# Antibody Fv designs against a Polaribacter MerR family regulator

The target was a MerR family transcriptional regulator from Polaribacter.

Target sequence: MEYNIIASPLANSTYLQNIDYLEMHWSEKEVINFITKVSDIIIILKLSPETFKKWEKDKTIHKVEVLKQITLYYQIATKDVELLLFFNNLQDPNKLNEFLQ

Starting Fv, with the heavy and light chains each numbered sequentially: VH: QVKLVESGGGVVQPGRSLRLSCEASGFEISGSDMHWVRQAPGKGLEWVAVIRWGKALKYYADSVKGRFTISRDNSKNTVFMQMDSLRAEDTAVYYCHRRRSNYTDGNLYWGQGTLVTVSS VL: DIQMTQSPSTLSASVGDRVTITCRASQFLMFGVAWYQQKPGKAPKLLIYKDSELKSGVPSRFSGSGSETHFTLTISSLQPDDVATYYCQESQFPFATFGQGTKVEIK

Predicted starting complex, target first:
């Protein structure tokens, strides 16, 4: 079974915010690496979305490290995988709870 | 009304340089991603370079990396492309192209282009 | 970098025919594609953005669909004014990679 990938508005905005962060504090190489790794993860999610760990605070949410600094949170529905947000791990962890709960 | 006007094209010999300009009106270039896109005679569109909004980071196609430099002057609302070590394959119409990173509402604008011919 | 593959390269159809052009991306596109029409000697003209959003002033016979890596532009009833070359453009930041183009002709 192949899942459809849907990006939430928050996933779209945090994707762009993390690109801005990587441009500001890292390098072009890290930006391209981020974009490429997201694409690789999406390939896995389309076929095997249960591959990555569940989030401790809500087992309906999965998480996967994209870069050391950035984690993707997503949910699995009947035929869809919904990308919820790209969280910058250097932020206050309480902001993650605010976004997802 | 958004308008983009390219200039600086011409005929040059291989190994020489040209500087292209793109003057924008109707918006501030510092808030947009500004691109150069080229089209060789009878060929398709080829992306060349971008200068990002804000911090003005720059990205280049492999075919021009190390030879072309994109830049901007926000006070003149103008984007530039310095083209060094020109080759015959750089012969094209060069378009200035505005894109916003999220592509909302169709803010995707083009200039009319400026022709660069590189020949002996 | 992202590869954008258009098909067909050339398309010949009659006035009134339904025409479909496809574009495939080598990677997932977070923000989809734009579609352009270009006539000889002119700059590209935007038709569709965000896969399916029709640019103001573009005839309603043009429509876009698709998601992720597979996208289509459809002309529901081909008109003589639609003779042009059509390009898809990816929306994957920071690049603006184009498909190679599809030339549409009336037979």
């Amino acid at each position: 079974m192949e899942y459809n990938i849907i990006a939430s508005p928050l996933a779209n905005s945090t994707y762009l915010q993390n690109i801005d962060y990587l441009e500001m504090h890292w390098s072009e190489k890290e930006v391209i690496n981020f974009i490429t790794k997201v694409s690789d993860i999406i390939i896995i999610l389309k076929l095997s979305p249960e591959t990555f760990k569940k989030w401790e605070k809500d087992k309906t949410i999965h998480k996967v490290e994209v870069l050391k600094q950035i984690t993707l949170y997503y949910q699995i529905a009947t035929k869809d995988v919904e990308l919820l947000l790209f969280f910058n791990n250097l932020q206050d962890p309480n902001k993650l709870n605010e976004f997802l709960q | 009304q958004v308008k983009l006007v390219e200039s600086g094209g011409g005929v040059v010999q291989p190994g020489r340089s040209l500087r292209l300009s793109c003057e924008a009106s109707g918006f501030e270039i510092s808030g947009s991603d500004m691109h150069w896109v080229r089209q060789a005679p009878g060929k398709g569109l080829e992306w060349v370079a971008v200068i990002r909004w804000g911090k003005a980071l720059k990205y280049y196609a492999d075919s021009v990396k190390g030879r072309f430099t994109i830049s901007r002057d926000n006070s003149k609302n103008t984007v530039f492309m310095q083209m060094d070590s020109l080759r015959a394959e750089d012969t094209a119409v060069y378009y200035c192209h505005r894109r916003r990173s999220n592509y909302t509402d169709g803010n995707l604008y083009w200039g009319q282009g400026t022709l660069v011919t590189v020949s002996s | 970098d992202i590869q954008m593959t258009q098909s067909p390269s050339t398309l010949s159809a009659s006035v009134g025919d339904r025409v479909t052009i496809t574009c495939r991306a080598s990677q997932f596109l977070m923000f989809g594609v734009a579609w352009y029409q270009q006539k000889p000697g002119k700059a590209p003209k935007l038709l569709i953005y965000k896969d399916s959003e029709l640019k103001s002033g573009v005839p309603s016979r043009f429509s876009g669909s698709g998601s992720e890596t597979h996208f289509t532009l459809t002309i529901s009833s081909l008109q003589p004014d639609d003779v042009a070359t059509y390009y898809c453009q990816e929306s994957q930041f920071p690049f603006a990679t184009f498909g190679q183009g599809t030339k549409v002709e009336i037979k």

All structures and effects on binding described here were predicted by a model, and none was measured in the laboratory.

## Design 1: heavy N102Y, light M30L

Predicted affinity fell when heavy N102Y in CDR-H3 was paired with light M30L in CDR-L1. In the starting Fv, heavy N102 only grazed target L16, while light M30 lay against target Y15 and F86. The model could not place the variant reliably, so neither swap could be singled out as the cause. The starting Fv remained the baseline.

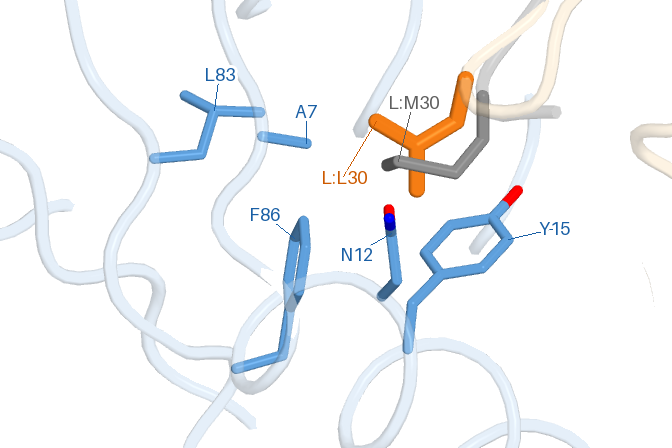
Light M30L near target Y15 and F86, with the old side chain in gray, the new one in orange and target residues in blue. Dashes in these pictures mark polar contacts in a single prediction; only those that persist from model to model count as bonds in the text.

## Design 2: heavy R52K, heavy Y59I

With two CDR-H2 swaps, heavy R52K and Y59I, the Fv was less likely to bind, by the model. Heavy R52 had formed salt bridges with target D20 and E23, and heavy Y59 had hydrogen-bonded to E23 while resting on target E28. No dependable pose emerged. Lysine keeps the charge but may span two carboxylates less well than arginine, and isoleucine lacks tyrosine's ring and hydroxyl. Neither swap was kept.

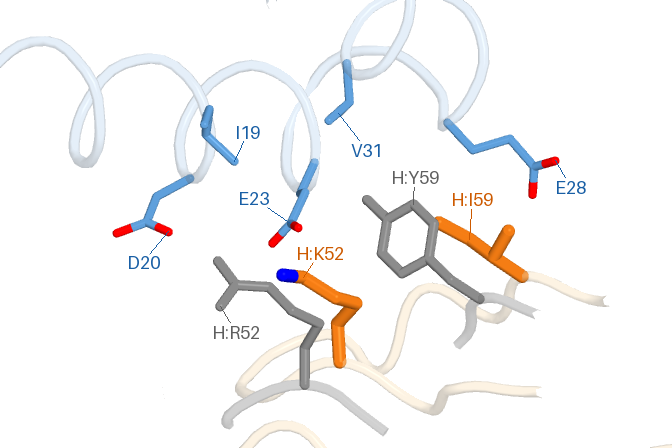
Heavy R52K and Y59I with target D20, E23 and E28.

## Design 3: heavy Y59A, light F31Y

Heavy Y59A with light F31Y was predicted to be severely damaging. Alanine removed the side chain that had reached target E23 and E28. In CDR-L1, tyrosine added a hydroxyl to a ring that had sat against target N12, Y15 and L16. Lost packing or an awkwardly buried polar group could have been responsible, but the variant's position was too uncertain to tell. The baseline stood.

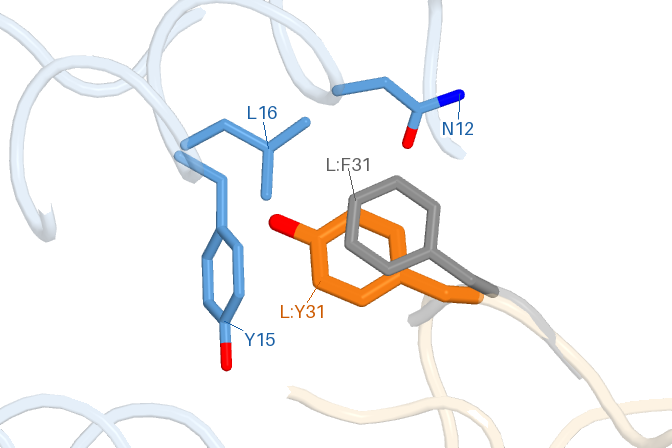
Light F31Y, overlaid on the baseline pose, beside target N12, Y15 and L16.

## Design 4: heavy K55P, heavy Y59L

The modelled interface deteriorated sharply with heavy K55P and Y59L, and both were dropped. Heavy K55 had leaned on target M24, and heavy Y59 had engaged target E23 and E28; the new contacts could not be assigned with confidence. Proline restricts the backbone and may have distorted CDR-H2, while leucine may have been a poor substitute for a flat aromatic ring.

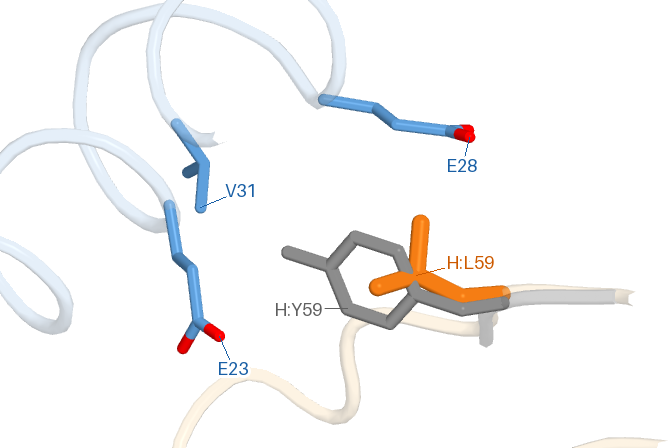
Heavy Y59L with target E23, E28 and V31.

## Design 5: heavy R52N, light F93L

Combining heavy R52N with light F93L in CDR-L3 lowered predicted affinity steeply. Asparagine is short and neutral, so it could not reproduce the salt bridges to target D20 and E23. Leucine also offered less surface than light F93, which had contacted target I19 and E23. The lost charge was a plausible cause, although there was no trustworthy pose to confirm it. The pair was discarded.

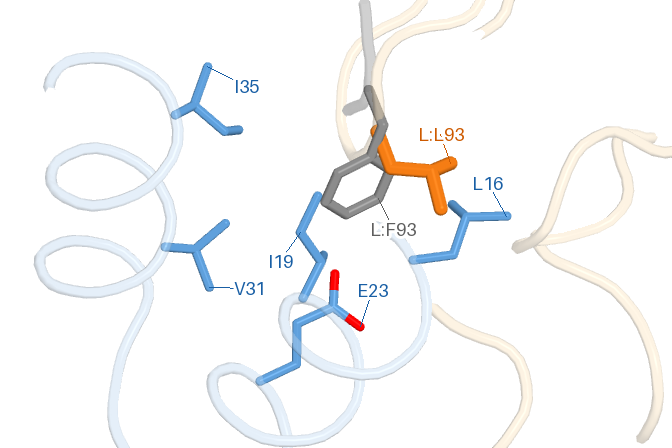
Light F93L among target L16, I19, E23, V31 and I35.

## Design 6: heavy R52L, light F28L

Heavy R52L and light F28L made the Fv far less likely to bind, by the model, and were not retained. The heavy swap put a hydrocarbon where arginine had paired with two target acids. The light swap removed a CDR-L1 ring that had rested on target I5 and I42. The model found no convincing arrangement, and either loss could have contributed.

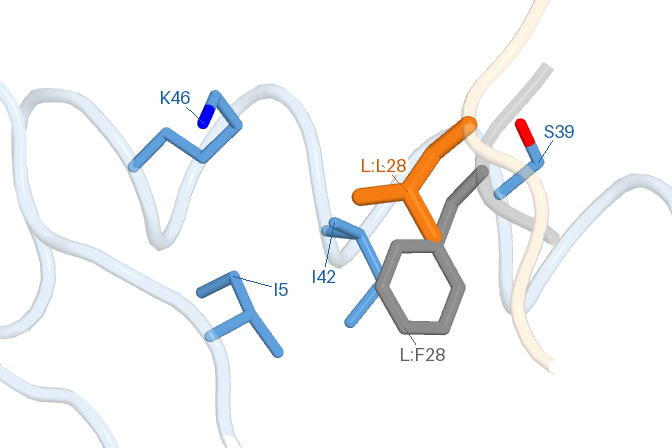
Light F28L, superimposed on the baseline pose, with target I5, S39, I42 and K46.

## Design 7: heavy Y59F, light Q27N

Heavy Y59F together with light Q27N in CDR-L1 was predicted to be tolerated, with no clear gain. Heavy F59 gave up the hydrogen bond to target E23, but stayed against E28 and reached I32. Light Q27 had packed against target S39, whereas the shorter asparagine only brushed S39 and I43. This suggested that the ring at heavy 59 mattered more than its hydroxyl. The baseline did not change.

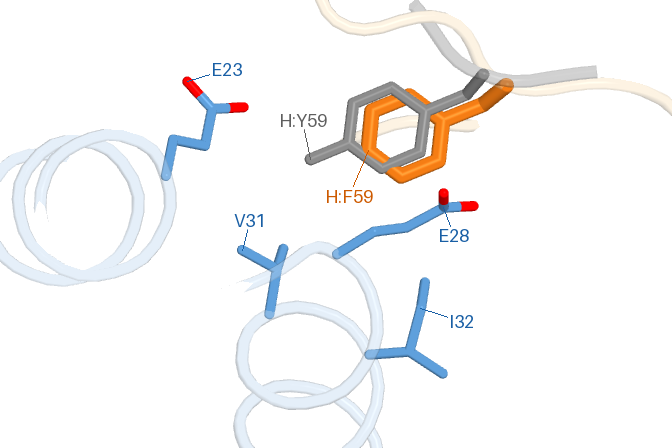
Heavy Y59F beside target E23, E28, V31 and I32.

## Design 8: heavy W53Y, heavy L57V

Predicted affinity rose with heavy W53Y and L57V, both in CDR-H2. Tryptophan had simply lain against target D20, whereas tyrosine hydrogen-bonded to it. Valine preserved leucine's contact with target E23. Elsewhere, heavy Y59 gained packing against target E23, and light F28 against target S39.

A hydroxyl donor suits a carboxylate, so the new bond was a reasonable explanation, though the two swaps were not tested apart. Both entered the baseline.

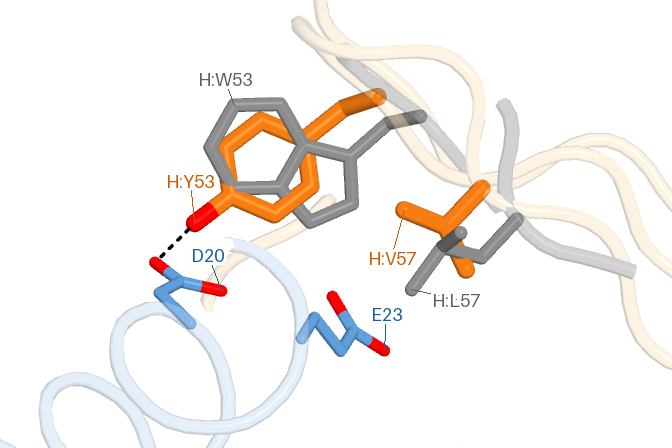
Heavy W53Y and L57V with target D20 and E23.

## Design 9: light F28Y, light A96T

The modelled interface improved with light F28Y and A96T, and both were carried forward. Light Y28 did what phenylalanine had done in the baseline, making a backbone hydrogen bond to target S39 and lying against S39 and I42. Light 96, in CDR-L3, had no consistent target contact before or after. These contacts did not explain the gain, but nearby light P94 now met target V31, perhaps reflecting an adjustment of the loop.

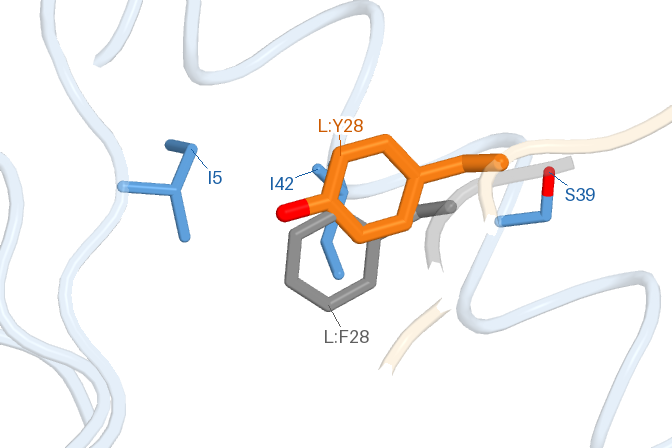
Light F28Y near target I5, S39 and I42.

## Design 10: heavy N102Y, light M30L

Retried on the updated baseline, heavy N102Y and light M30L were predicted to be damaging. Heavy N102 had no stable contact here, and the larger tyrosine only skimmed target L16. Light L30 sat against target Y15, as methionine had. Such small differences gave no evident reason for the decline, and the pair was set aside.

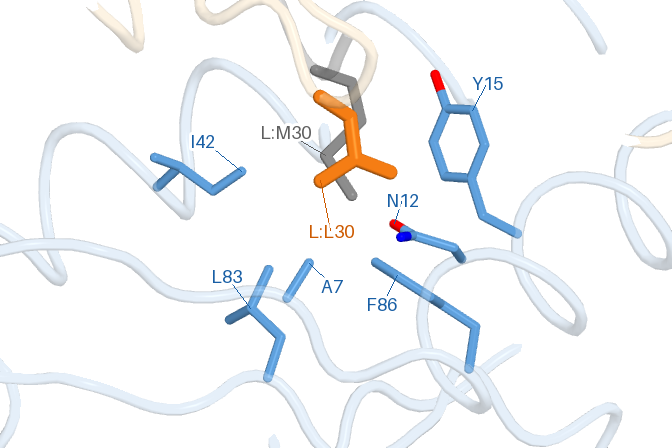
Light M30L with target N12, Y15, I42 and F86.

## Design 11: light F31A, light P94D

Light F31A and P94D brought a large fall in predicted affinity. Alanine removed the ring that had covered target N12, Y15 and L16, and aspartate introduced a charge where proline had touched the nonpolar target V31. Both swaps plausibly weakened hydrophobic packing, although the model could not settle on a pose. Neither was adopted.

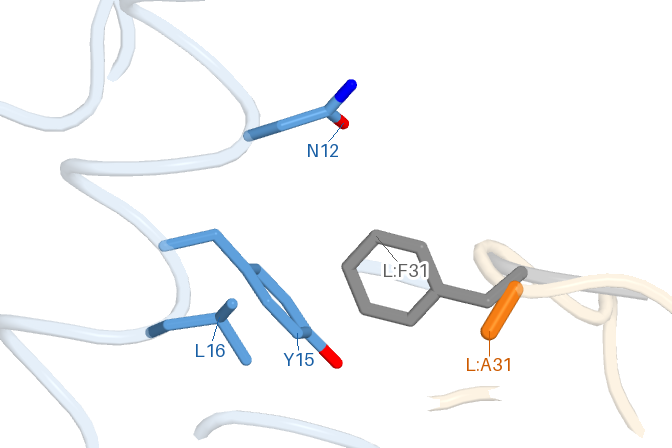
Light F31A, laid onto the baseline pose, with target N12, Y15 and L16.

## Design 12: heavy R52I, light F93L

An Fv carrying heavy R52I and light F93L was much less likely to bind, by the model, and the baseline was kept. Heavy R52 had still bridged target D20 and E23, whereas light F93 by now made only glancing contact with target I19 and I35. That made the lost salt bridges the likelier cause, but the variant's own contacts were unresolved.

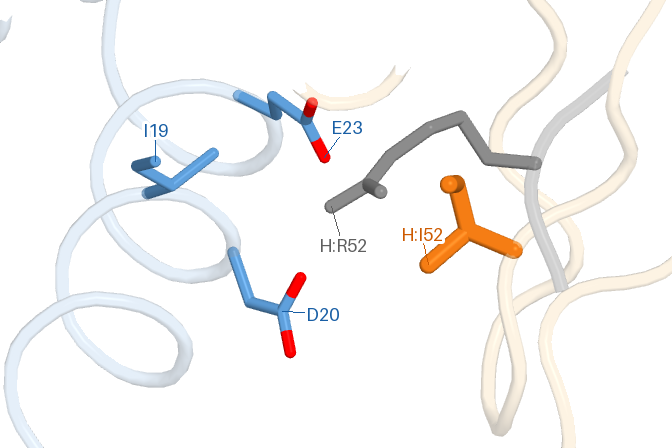
Heavy R52I beside target I19, D20 and E23.

## Design 13: light M30L, light F31L

With the adjacent swaps light M30L and F31L, the modelled interface deteriorated. Light L30 kept target Y15 and added F86, and light L31 retained target N12, Y15 and L16. Heavy R52 and Y53 even gained packing against target E23 and D20, respectively. The contacts therefore did not account for the result: touching the same residues need not mean fitting them equally well. Both swaps were dropped.

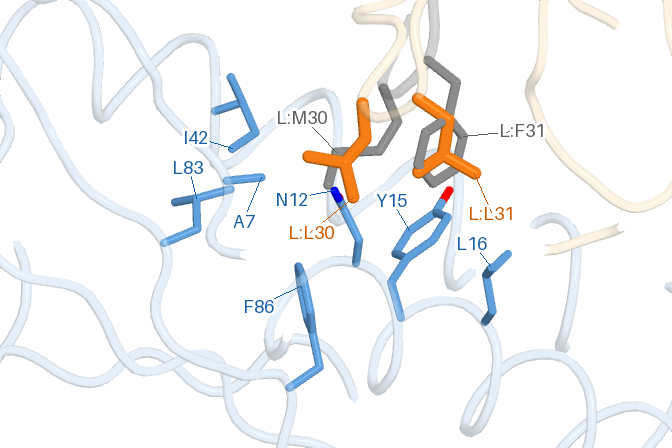
Light M30L and F31L among target N12, Y15, L16 and F86.

## Design 14: heavy R52Y, light Q92F

Heavy R52Y plus light Q92F in CDR-L3 was predicted to be highly damaging. Tyrosine can donate a hydrogen bond but lacks the positive charge that had complemented target D20 and E23. Light Q92 had rested against target I35, where a rigid phenyl ring may have been too bulky. Without a reliable pose, both explanations remained tentative, and the baseline stayed in place.

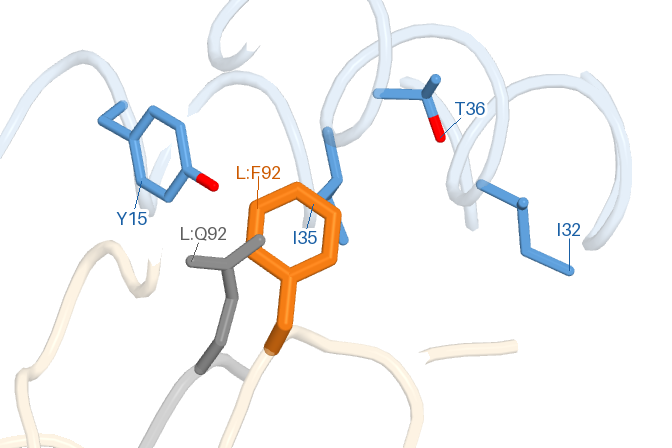
Light Q92F, overlaid on the baseline pose, with target Y15, I32, I35 and T36.

## Design 15: light F93D, light F95L

Predicted affinity was essentially unchanged by light F93D and F95L in CDR-L3. Light F93 had only just reached target I19 and I35, and aspartate lay against target L16 instead. Leucine lost the contact that light F95 had made with target I32. Neither ring appeared essential in this baseline, but the swaps offered no advantage and were not kept.

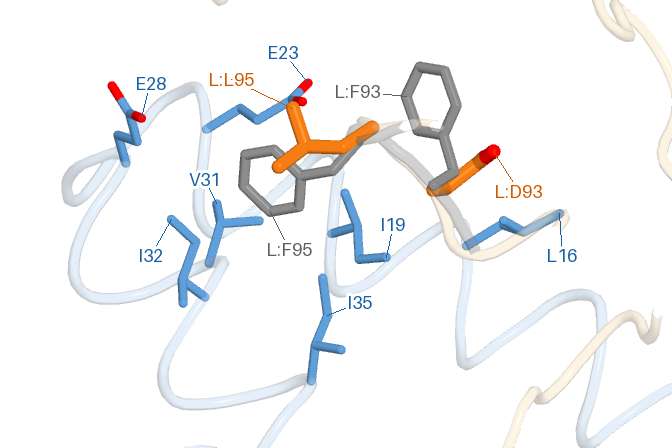
Light F93D and F95L with target L16, I19, I32 and I35.

## Design 16: heavy S101L, light M30L

Heavy S101L in CDR-H3, paired with light M30L, was predicted to be advantageous, and both joined the baseline. Serine had scarcely reached target L16, whereas leucine packed against both L16 and I19. The pose shifted, and light 30 moved from target Y15 to I42. Light F31 lost target N12 and L16, while heavy R52, heavy Y53 and light Y28 gained packing against target E23, D20 and I43, respectively.

Light M30L had previously appeared only in designs with lower predicted affinity, which hinted that the hydrophobic contact at heavy 101 helped. Neither swap was isolated, however, and light L30 may have suited the shifted pose.

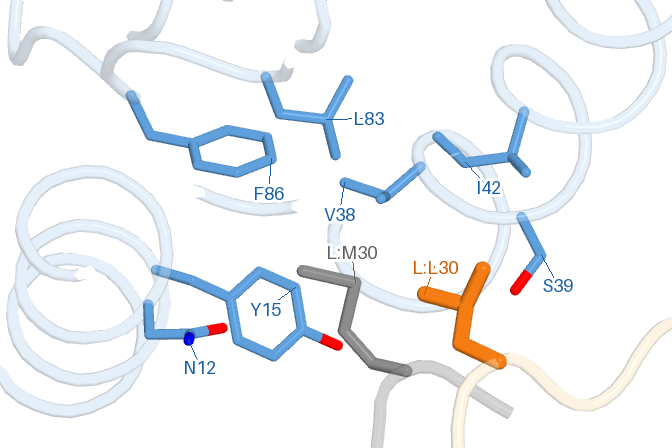
Light M30L near target Y15, V38, S39 and I42.

## Final design

Design 16 was the best overall, carrying heavy W53Y, L57V and S101L and light F28Y, M30L and A96T. By the model, it was far more likely to bind than the starting Fv, although confidence in its interface was only moderate.

Final sequence: VH: QVKLVESGGGVVQPGRSLRLSCEASGFEISGSDMHWVRQAPGKGLEWVAVIRYGKAVKYYADSVKGRFTISRDNSKNTVFMQMDSLRAEDTAVYYCHRRRLNYTDGNLYWGQGTLVTVSS VL: DIQMTQSPSTLSASVGDRVTITCRASQYLLFGVAWYQQKPGKAPKLLIYKDSELKSGVPSRFSGSGSETHFTLTISSLQPDDVATYYCQESQFPFTTFGQGTKVEIK

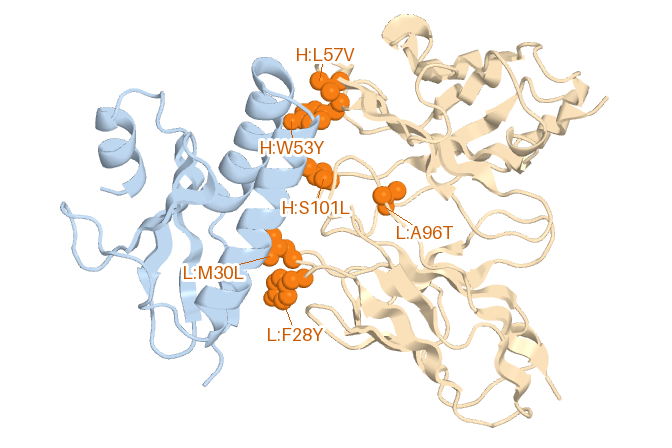
The whole final complex, with the target in pale blue, the binder in pale orange and side chains that differ from the start as orange spheres.

## What the target wanted from a binder

The predictions favored positive charge and hydrogen-bond donors opposite target D20 and E23. Arginine at heavy 52 bridged both acids, supported by tyrosines at heavy 53 and 59. At heavy 59, an aromatic ring appeared sufficient.

Along the target's hydrophobic helical surface, they favored nonpolar packing: leucine at heavy 101 against target L16 and I19, phenylalanine at light 31 against target Y15, and proline at light 94 against target V31. Light Y28 and L30 covered target I42, while light Q92 combined packing against target I35 with a hydrogen bond to S39. Light 93 and 95 seemed more permissive.

The predictions disfavored designs that replaced heavy R52, even with lysine, removed the ring at heavy 59 or light 28, or altered light F31. Heavy K55P, heavy N102Y, light Q92F, light F93L and light P94D also appeared only in poorer designs. Because every swap was made alongside another, these preferences for individual positions remained inferences.